The target is FAD assembly factor SdhE from Dyella solisilvae.

Target sequence: MEVLRTRLRALFKGVDSGDAQAIEERRTPVLQEILLWEFGDDFRQDAQFAPMVDALDKMLDANEGFREHFSLLVRKLTQK

Starting nanobody (numbered sequentially, not by an antibody scheme): QVQLVESGGGLVQAGGSLRLSCAASRSNSIILSTGWYRQAPGKQRELVADILLSILIYYADSVKGRFTIARDNAKNTAYLQMNSLKPEDTAVYYCNALYFGNTIEDLWGQGTQVTVSS

Folding the sequences together gives this model.
Amino acid sequence: MEVLRTRLRALFKGVDSGDAQAIEERRTPVLQEILLWEFGDDFRQDAQFAPMVDALDKMLDANEGFREHFSLLVRKLTQK
Amino acid sequence: QVQLVESGGGLVQAGGSLRLSCAASRSNSIILSTGWYRQAPGKQRELVADILLSILIYYADSVKGRFTIARDNAKNTAYLQMNSLKPEDTAVYYCNALYFGNTIEDLWGQGTQVTVSS
């Protein structure tokens, strides 16, 4: 968890990670870091990495509840 | 092929608790999310709770604070702890999972009846 928190905070360096637009602009790289945390850093080299990121992006586009919880998670992990 | 097995339903008095389980058969496929939907007679199936990638959790407003979803990745099992049950919670509860094989596909369990008496 602390590794994920550190990596997410780096994505929001210089911006307010509580800002909804900042979170939306960084959704894809945040999803990438979550997948690497879940499955390990070597997953970046896996042929399924890019398709899975795309599928998760599409799922978040379609599901307002997951989008809301995604924003809350980002705030929780990136803010003091 | 992955199959989902629900368990833990039954009859309980209002104010009581039940714990639902949804176990996925072991396979080479990656389970991305698991959740519960419920359907009362004459109503549409509604999303109750869902957990994506062990950390992205959703609850319907009607169950927030009373239901808790959790996932045990080692057992490919998700749990729905239902506390402070009300007669309005009476429904068939269906486990749903999204898995990543060639594409993202969804699986549905057979359903388990939850009945809350007043």
């Amino acid at each position: 968890m602390e590794v994920l928190r550190t990596r997410l905070r780096a994505l929001f360096k210089g911006v307010d990670s509580g800002d909804a637009q900042a979170i939306e602009e960084r959704r894809t790289p945040v999803l990438q870091e979550i997948l690497l945390w879940e499955f390990g850093d070597d997953f970046r080299q896996d042929a399924q990495f890019a398709p899975m990121v795309d599928a998760l992006d599409k799922m978040l586009d379609a599901n307002e509840g997951f989008r809301e919880h995604f924003s809350l998670l980002v705030r929780k992990l990136t803010q003091k | 092929q992955v199959q989902l097995v629900e368990s833990g339903g039954g009859l309980v008095q209002a104010g009581g608790s039940l714990r639902l389980s949804c176990a996925a058969s072991r396979s080479n496929s990656i389970i991305l999310s698991t959740g519960w939907y419920r359907q009362a007679p004459g109503k549409q199936r509604e999303l109750v709770a869902d957990i994506l990638l062990s950390i992205l959790i959703y609850y319907a407003d009607s169950v927030k604070g009373r239901f808790t979803i959790a996932r045990d990745n080692a057992k490919n099992t998700a749990y729905l702890q239902m506390n402070s049950l009300k007669p309005e919670d009476t429904a068939v509860y269906y486990c749903n999972a999204l898995y990543f094989g060639n594409t993202i596909e969804d699986l549905w369990g057979q359903g388990t009846q939850v009945t809350v008496s007043s």

Every gain, loss and tie described here is a computational estimate, as is every structure; nothing was measured.

## Variant 1

L53D/I55W/Y58L changed the binder's CDR2. L53 had rested against the target's I34, L35, F39 and L56, I55 against its I34, W37 and L73, and Y58 against its G65 and H69, with a backbone hydrogen bond to H69. The variant came out behind the starting design in the prediction. It could not be placed reliably, but burying aspartate among hydrophobic residues was a plausible cost.

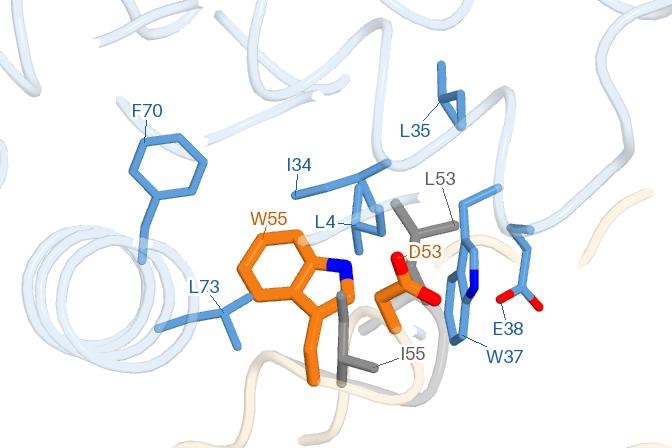
L53D and I55W overlaid on the earlier pose near target I34, L35, W37 and L73, with old side chains gray, new ones orange and target residues blue. In every panel, a dashed line is a polar contact in that particular model; a bond that most other predictions lack is treated as absent in the text.

## Variant 2

L56M/G101E replaced a CDR2 leucine touching target F70 and L73 and a CDR3 glycine grazing target Q48. The pair came out ahead in the prediction and became the working design. M56 kept both partners, while E101 made no lasting contact. Elsewhere, hydrophobic contacts shifted and binder framework residue R71 gained a salt bridge to target E38. That repositioning may have helped, though neither substitution could be credited alone.

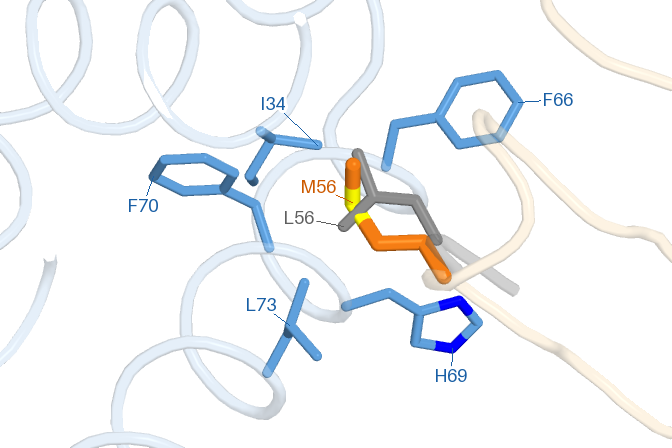
L56M beside target F66, H69, F70 and L73.

## Variant 3

L52F enlarged a CDR2 residue that by now only brushed target M59 and F66. The prediction put it ahead, and it was carried forward. The ring itself merely grazed target L56. Binder L53 traded target I34 and L35 for E38, S54 gained contact with target W37 and a backbone hydrogen bond to E38, and M56 left target F70. The benefit may have come indirectly, from resettling the loop.

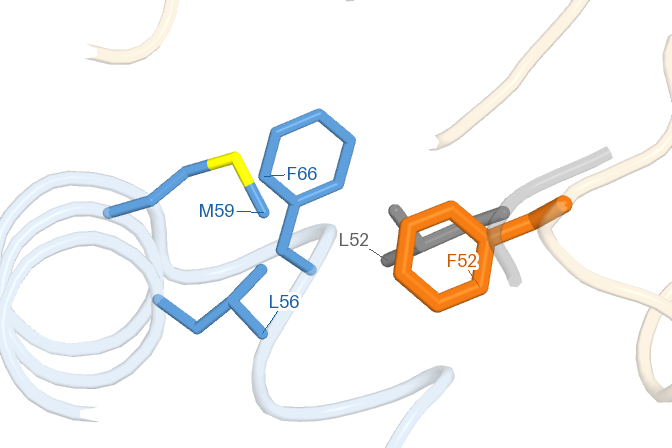
L52F near target L56, M59 and F66.

## Variant 4

F52N/F100P replaced that ring along with a CDR3 phenylalanine lying against target P51, M52 and A55. This variant fell far behind in the prediction. No dependable pose emerged. Asparagine probably suited the hydrophobic surroundings poorly, and proline may have distorted CDR3.

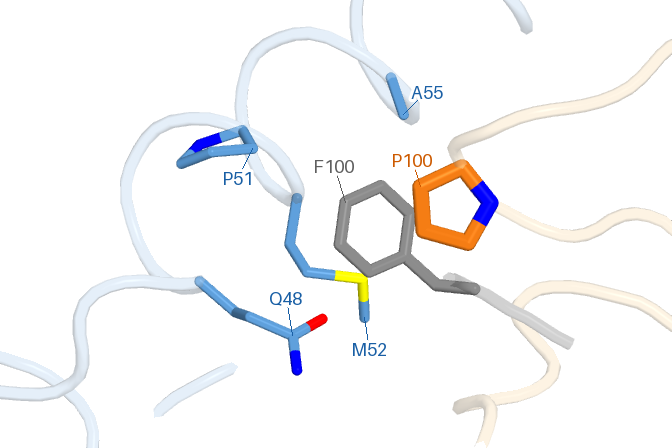
F100P near target Q48, P51, M52 and A55.

## Variant 5

I30Y/I104F exchanged two isoleucines for aromatics. I30, in CDR1, had touched target F39, F43 and M52, and I104, in CDR3, target A55, L56 and M59. Together they came out ahead in the prediction, giving a new working design.

Y30 kept the old partners, reached target D46 and Q48, and hydrogen-bonded to D46. F104 retained its patch, while binder L32 gained target F39 and L56 and binder F52 gained target F66. S54 lost its backbone bond to target E38. Tyrosine plausibly suited a hydrophobic site with a polar rim, though F104 may have shared in the gain.

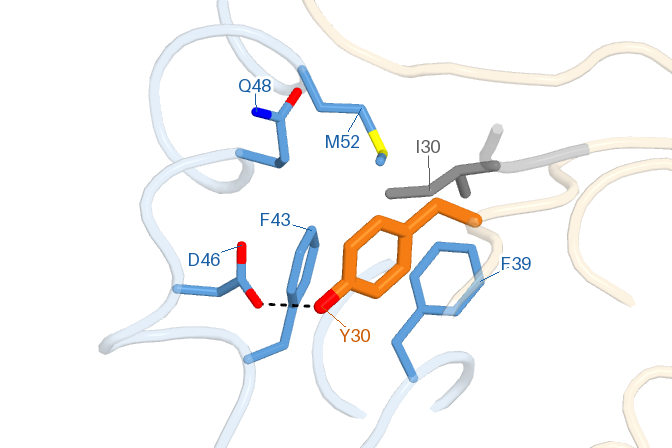
I30Y among target F39, F43, D46, Q48 and M52.

## Variant 6

Y30F/I55P removed the hydroxyl bonded to target D46 and replaced the isoleucine touching target I34, W37 and L73. The prediction left this pair far behind. F30 kept the tyrosine's neighbors without the hydrogen bond, and P55 no longer reached I34. Either loss, or proline's constraint on the CDR2 backbone, could have been responsible.

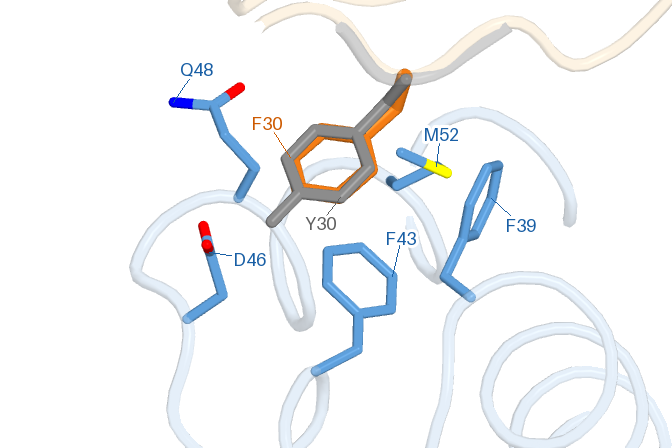
Y30F among target F39, F43, D46, Q48 and M52.

## Variant 7

Y30F/F100M/N102S removed the same hydroxyl and altered CDR3, where F100 lay against target Q48, P51, M52 and A55, and N102 bonded to Q48 through both backbone and side chain. It came out far behind in the prediction. The D46 bond vanished, neither M100 nor S102 held Q48, and binder L32 lost target F39 and L56. Releasing both polar anchors probably loosened this end of the interface.

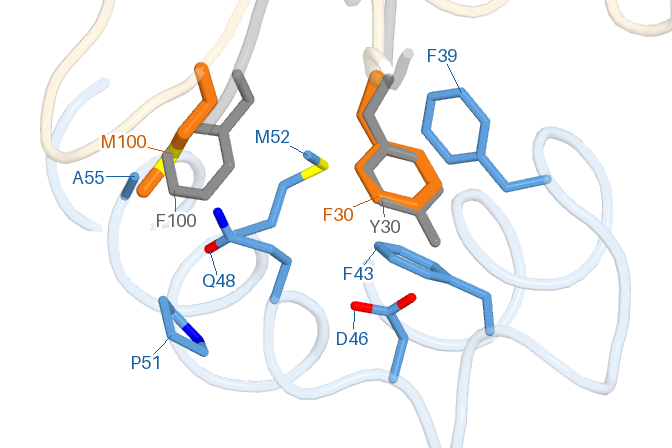
Y30F and F100M near target F39, F43, D46, Q48, P51 and M52.

## Variant 8

Y30S/I55V shortened the binder residues covering the target's F39/F43/D46 site and its I34/W37/L73 patch. In the prediction it trailed far behind. S30 only skimmed target F39, F43 and M52, V55 lost I34, and binder L32 lost F39. Serine had a hydroxyl, but apparently lacked the length to carry it to D46.

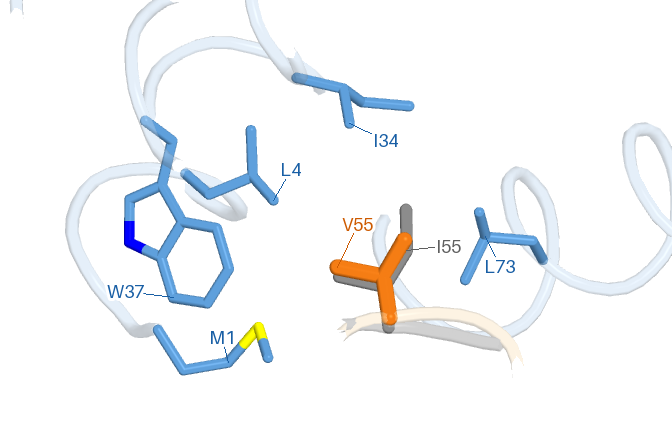
I55V near target M1, L4, I34, W37 and L73.

## Variant 9

L32F/L53M/M56W changed three hydrophobic binder residues. L32, in CDR1, had touched target F39, M52 and L56, L53 target I34, L35 and E38, and M56 target F66, H69 and L73. The combination landed far behind in the prediction. F32 lost F39, M53 traded I34 for F39, and W56 merely brushed H69. Binder F52 also lost F66. The larger rings may have been too bulky to seat properly.

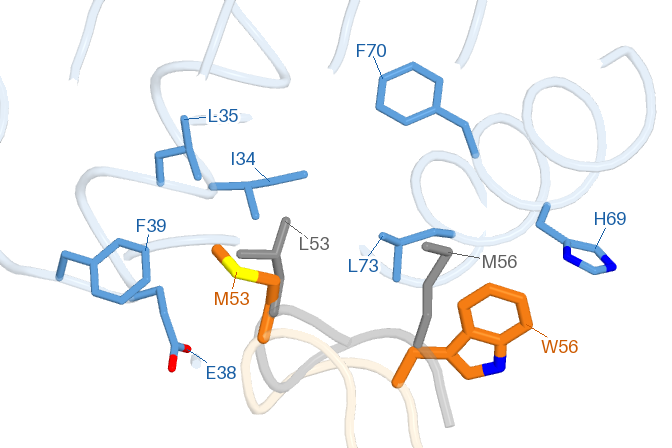
L53M and M56W near target I34, L35, E38, F39, H69 and L73.

## Variant 10

L32I moved the branch point of the side chain touching target F39, M52 and L56. It came out about level in the prediction and was not adopted. I32 kept F39 and M52 but lost L56, and binder F100 lost target Q48. The position seemed to tolerate either aliphatic shape.

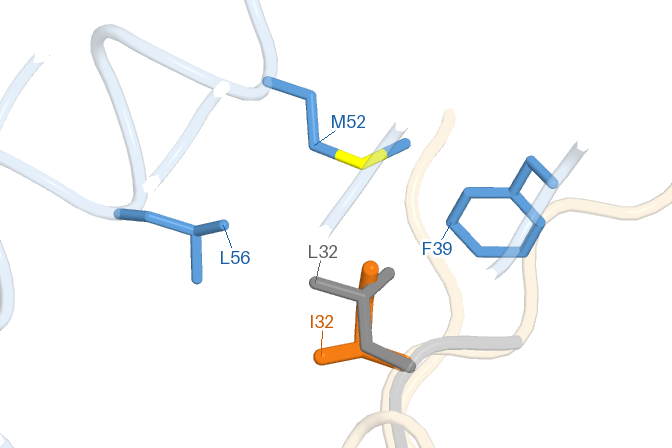
L32I beside target F39, M52 and L56.

## Variant 11

Y30R/N102G replaced the binder residues hydrogen-bonded to target D46 and Q48. The prediction placed the variant behind. R30 formed a salt bridge with D46 and still touched target F39, F43 and M52, but lost Q48, to which G102 kept only the backbone bond. Binder L32 lost F39, and M56 lost target F66 and H69. The new charge pair apparently did not offset these losses.

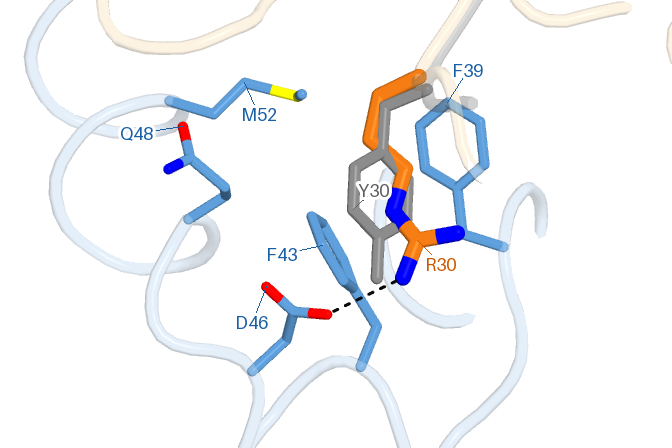
Y30R among target F39, F43, D46, Q48 and M52.

## Variant 12

N28G/S29L/I55L changed two CDR1 residues with no stable target contact, plus the isoleucine against target I34, W37 and L73. This variant moved ahead in the prediction and became the working design. L55 kept those partners and added target M1 and L4, while binder L32 lost target F39. Leucine, branching farther from the backbone, probably filled the patch better. G28 and L29 stayed off the target, but could have influenced the loop's shape.

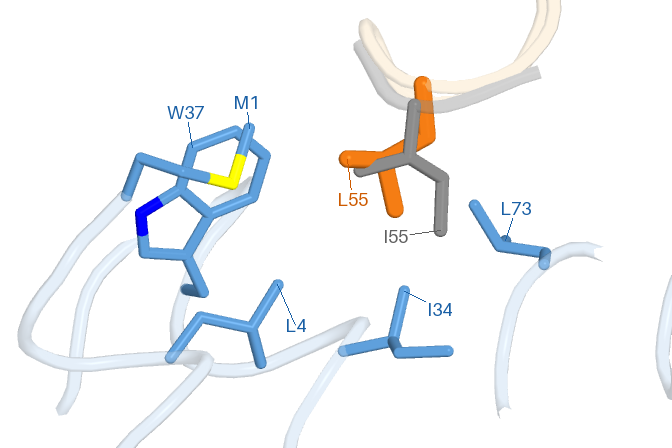
I55L among target M1, L4, I34, W37 and L73.

## Variant 13

Y30H/L55K/F100L altered the tyrosine at target D46, the leucine spanning target M1, L4, I34, W37 and L73, and the ring against target P51, M52 and A55. It finished far behind in the prediction. The pose was too uncertain to interpret, although less hydrophobic surface in all three loops and a charge at position 55 were likely liabilities.

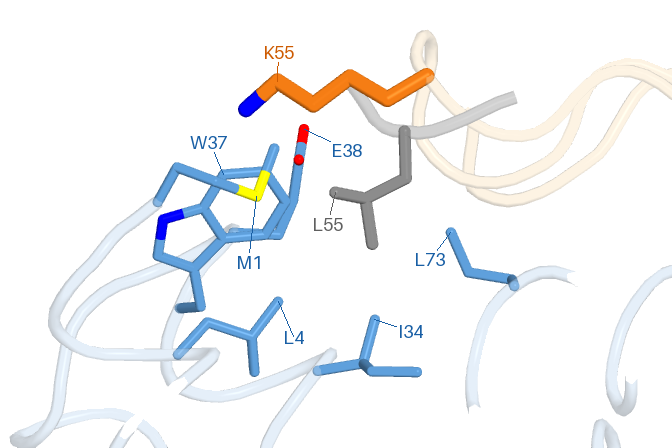
L55K near target M1, L4, I34, W37, E38 and L73.

## Variant 14

L55K/N102T placed lysine in the same hydrophobic patch and replaced the asparagine bonded to target Q48. The pair came out far behind in the prediction. K55 lost target L4 and I34, and T102 retained only the backbone bond. Binder L53 lost target F39, and framework N73 lost its bond to the backbone of target E38. Lysine's charged tip probably fitted the patch poorly, though threonine may also have cost something.

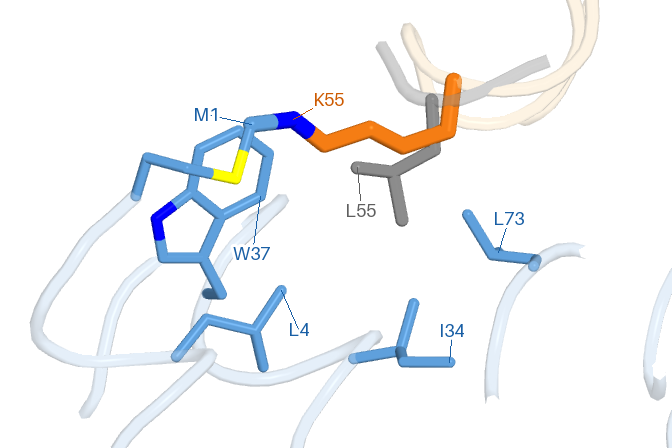
L55K among target M1, L4, I34, W37 and L73.

## Variant 15

S54P/F100R replaced a CDR2 serine that touched target W37 and hydrogen-bonded to E38, and the ring over target P51, M52 and A55. The prediction put it far behind. P54 touched E38 without bonding, R100 kept only M52, and binder N102 lost its backbone bond to target Q48. Proline could not donate a hydrogen bond, and arginine likely matched the nonpolar surface badly.

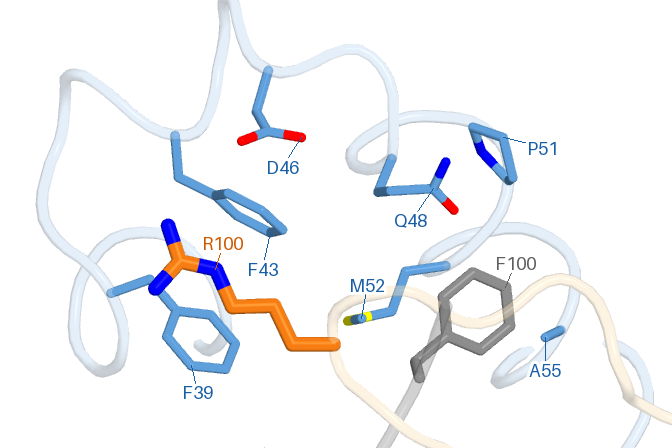
F100R near target Q48, P51, M52 and A55.

## Variant 16

Y58Q/F100I changed a binder tyrosine that no longer held the target and, again, the ring on target P51, M52 and A55. This variant ended far behind in the prediction. Q58 made no lasting contact, I100 lost P51, and binder N102 lost both bonds to target Q48. The ring may have helped position CDR3, although an indirect effect of Y58Q remained possible.

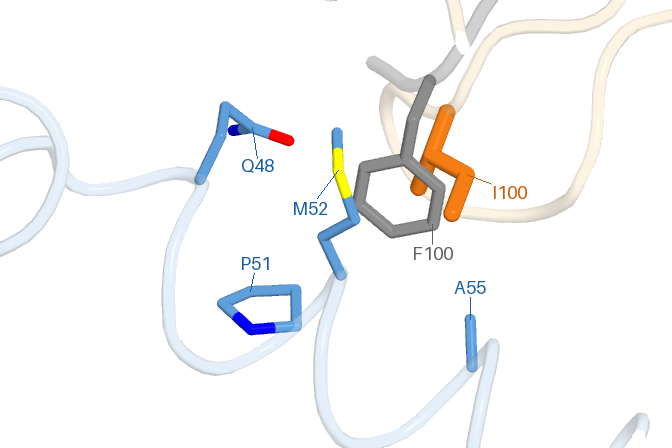
F100I near target Q48, P51, M52 and A55.

## Variant 17

L53G/N102T removed the side chain lying against target I34, L35, E38 and F39 and replaced the asparagine at target Q48. The result lay far behind in the prediction. G53 only grazed E38, T102 let go of the target, and binder L32, M56 and N73 each lost contact with part of it. Glycine probably left a hydrophobic gap, compounding the loss at Q48.

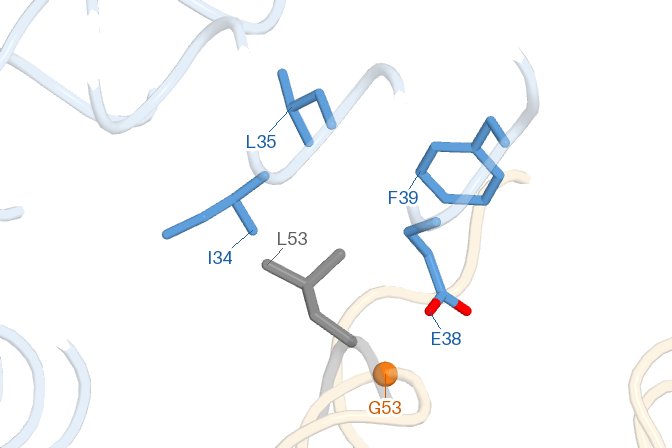
L53G near target I34, L35, E38 and F39.

## Variant 18

S54K/F100I replaced the serine bonded to target E38 and the ring covering target P51, M52 and A55. In the prediction, the pair dropped far behind. K54 touched target W37 and E38 but formed neither a salt bridge nor a hydrogen bond. I100 kept only M52, and binder N102 lost its side-chain bond to target Q48. Lysine was perhaps too long to pair with E38, and isoleucine too small for its site.

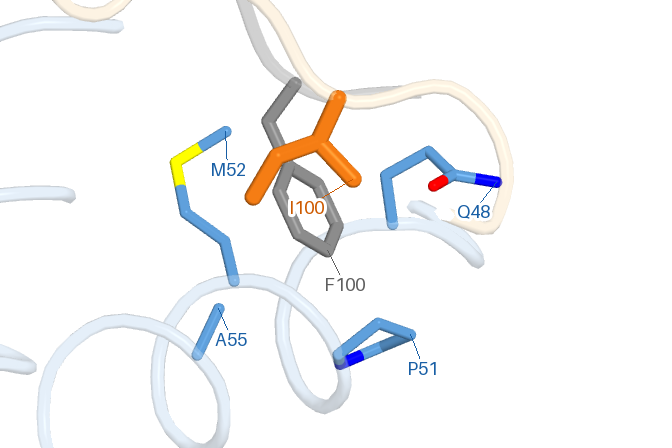
F100I beside target Q48, P51, M52 and A55.

## Variant 19

L53F alone enlarged the leucine against target I34, L35, E38 and F39. It came out behind in the prediction. F53 lost F39, binder L32 lost target L56, and binder L55 lost target I34. The rigid ring probably displaced its neighbors, suggesting that shape mattered here as well as hydrophobicity.

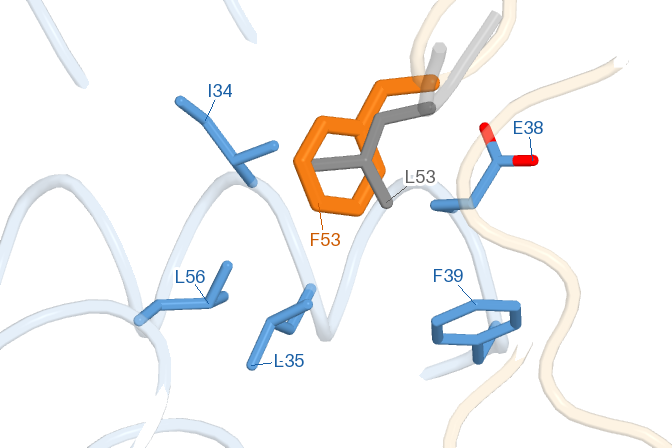
L53F among target I34, L35, E38, F39 and L56.

## What the predictions favored

The best design was variant 12, carrying N28G/S29L/I30Y/L52F/I55L/L56M/G101E/I104F. It came out far ahead of the start in the prediction, with moderate confidence in its modelled interface.

Final sequence: QVQLVESGGGLVQAGGSLRLSCAASRSGLYILSTGWYRQAPGKQRELVADIFLSLMIYYADSVKGRFTIARDNAKNTAYLQMNSLKPEDTAVYYCNALYFENTFEDLWGQGTQVTVSS

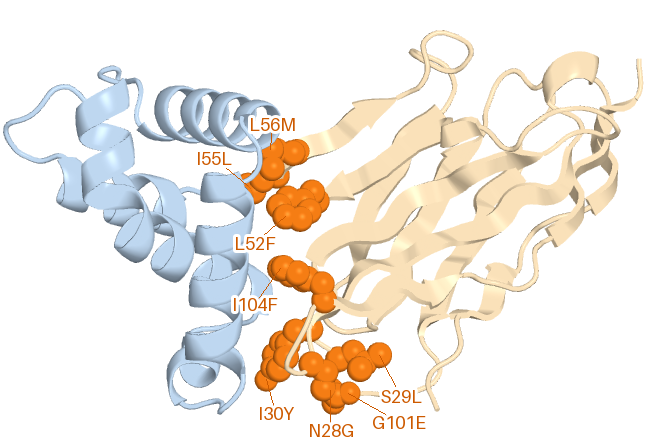
The final complex, with the target pale blue, the binder pale orange and side chains that differ from the start as orange spheres.

The predictions favored close-fitting hydrophobic cover of the target's helices. In CDR2, that meant leucine at 53 against target I34, L35 and F39, leucine at 55 in the M1/L4/I34/W37/L73 patch, phenylalanine at 52 near F66, and methionine at 56 by H69 and L73. In CDR3, phenylalanines at 100 and 104 covered the target surface from P51 to M59. Binder position 32 accepted leucine or isoleucine against target M52.

The favored design also met the target's polar groups. Binder Y30 covered target F39 and F43 while bonding to D46, and N102 held Q48. Binder S54 and framework R71 and N73 converged on target E38.

The predictions argued against charges in the hydrophobic patches, prolines in the contact loops, extra bulk at 53 or 56, and shrinking the side chains at 30, 53 or 55. Every variant that replaced Y30, S54, F100 or N102 fell behind. Only L52F, L32I and L53F were tested alone, so the other preferences rested on combined substitutions and were less certain.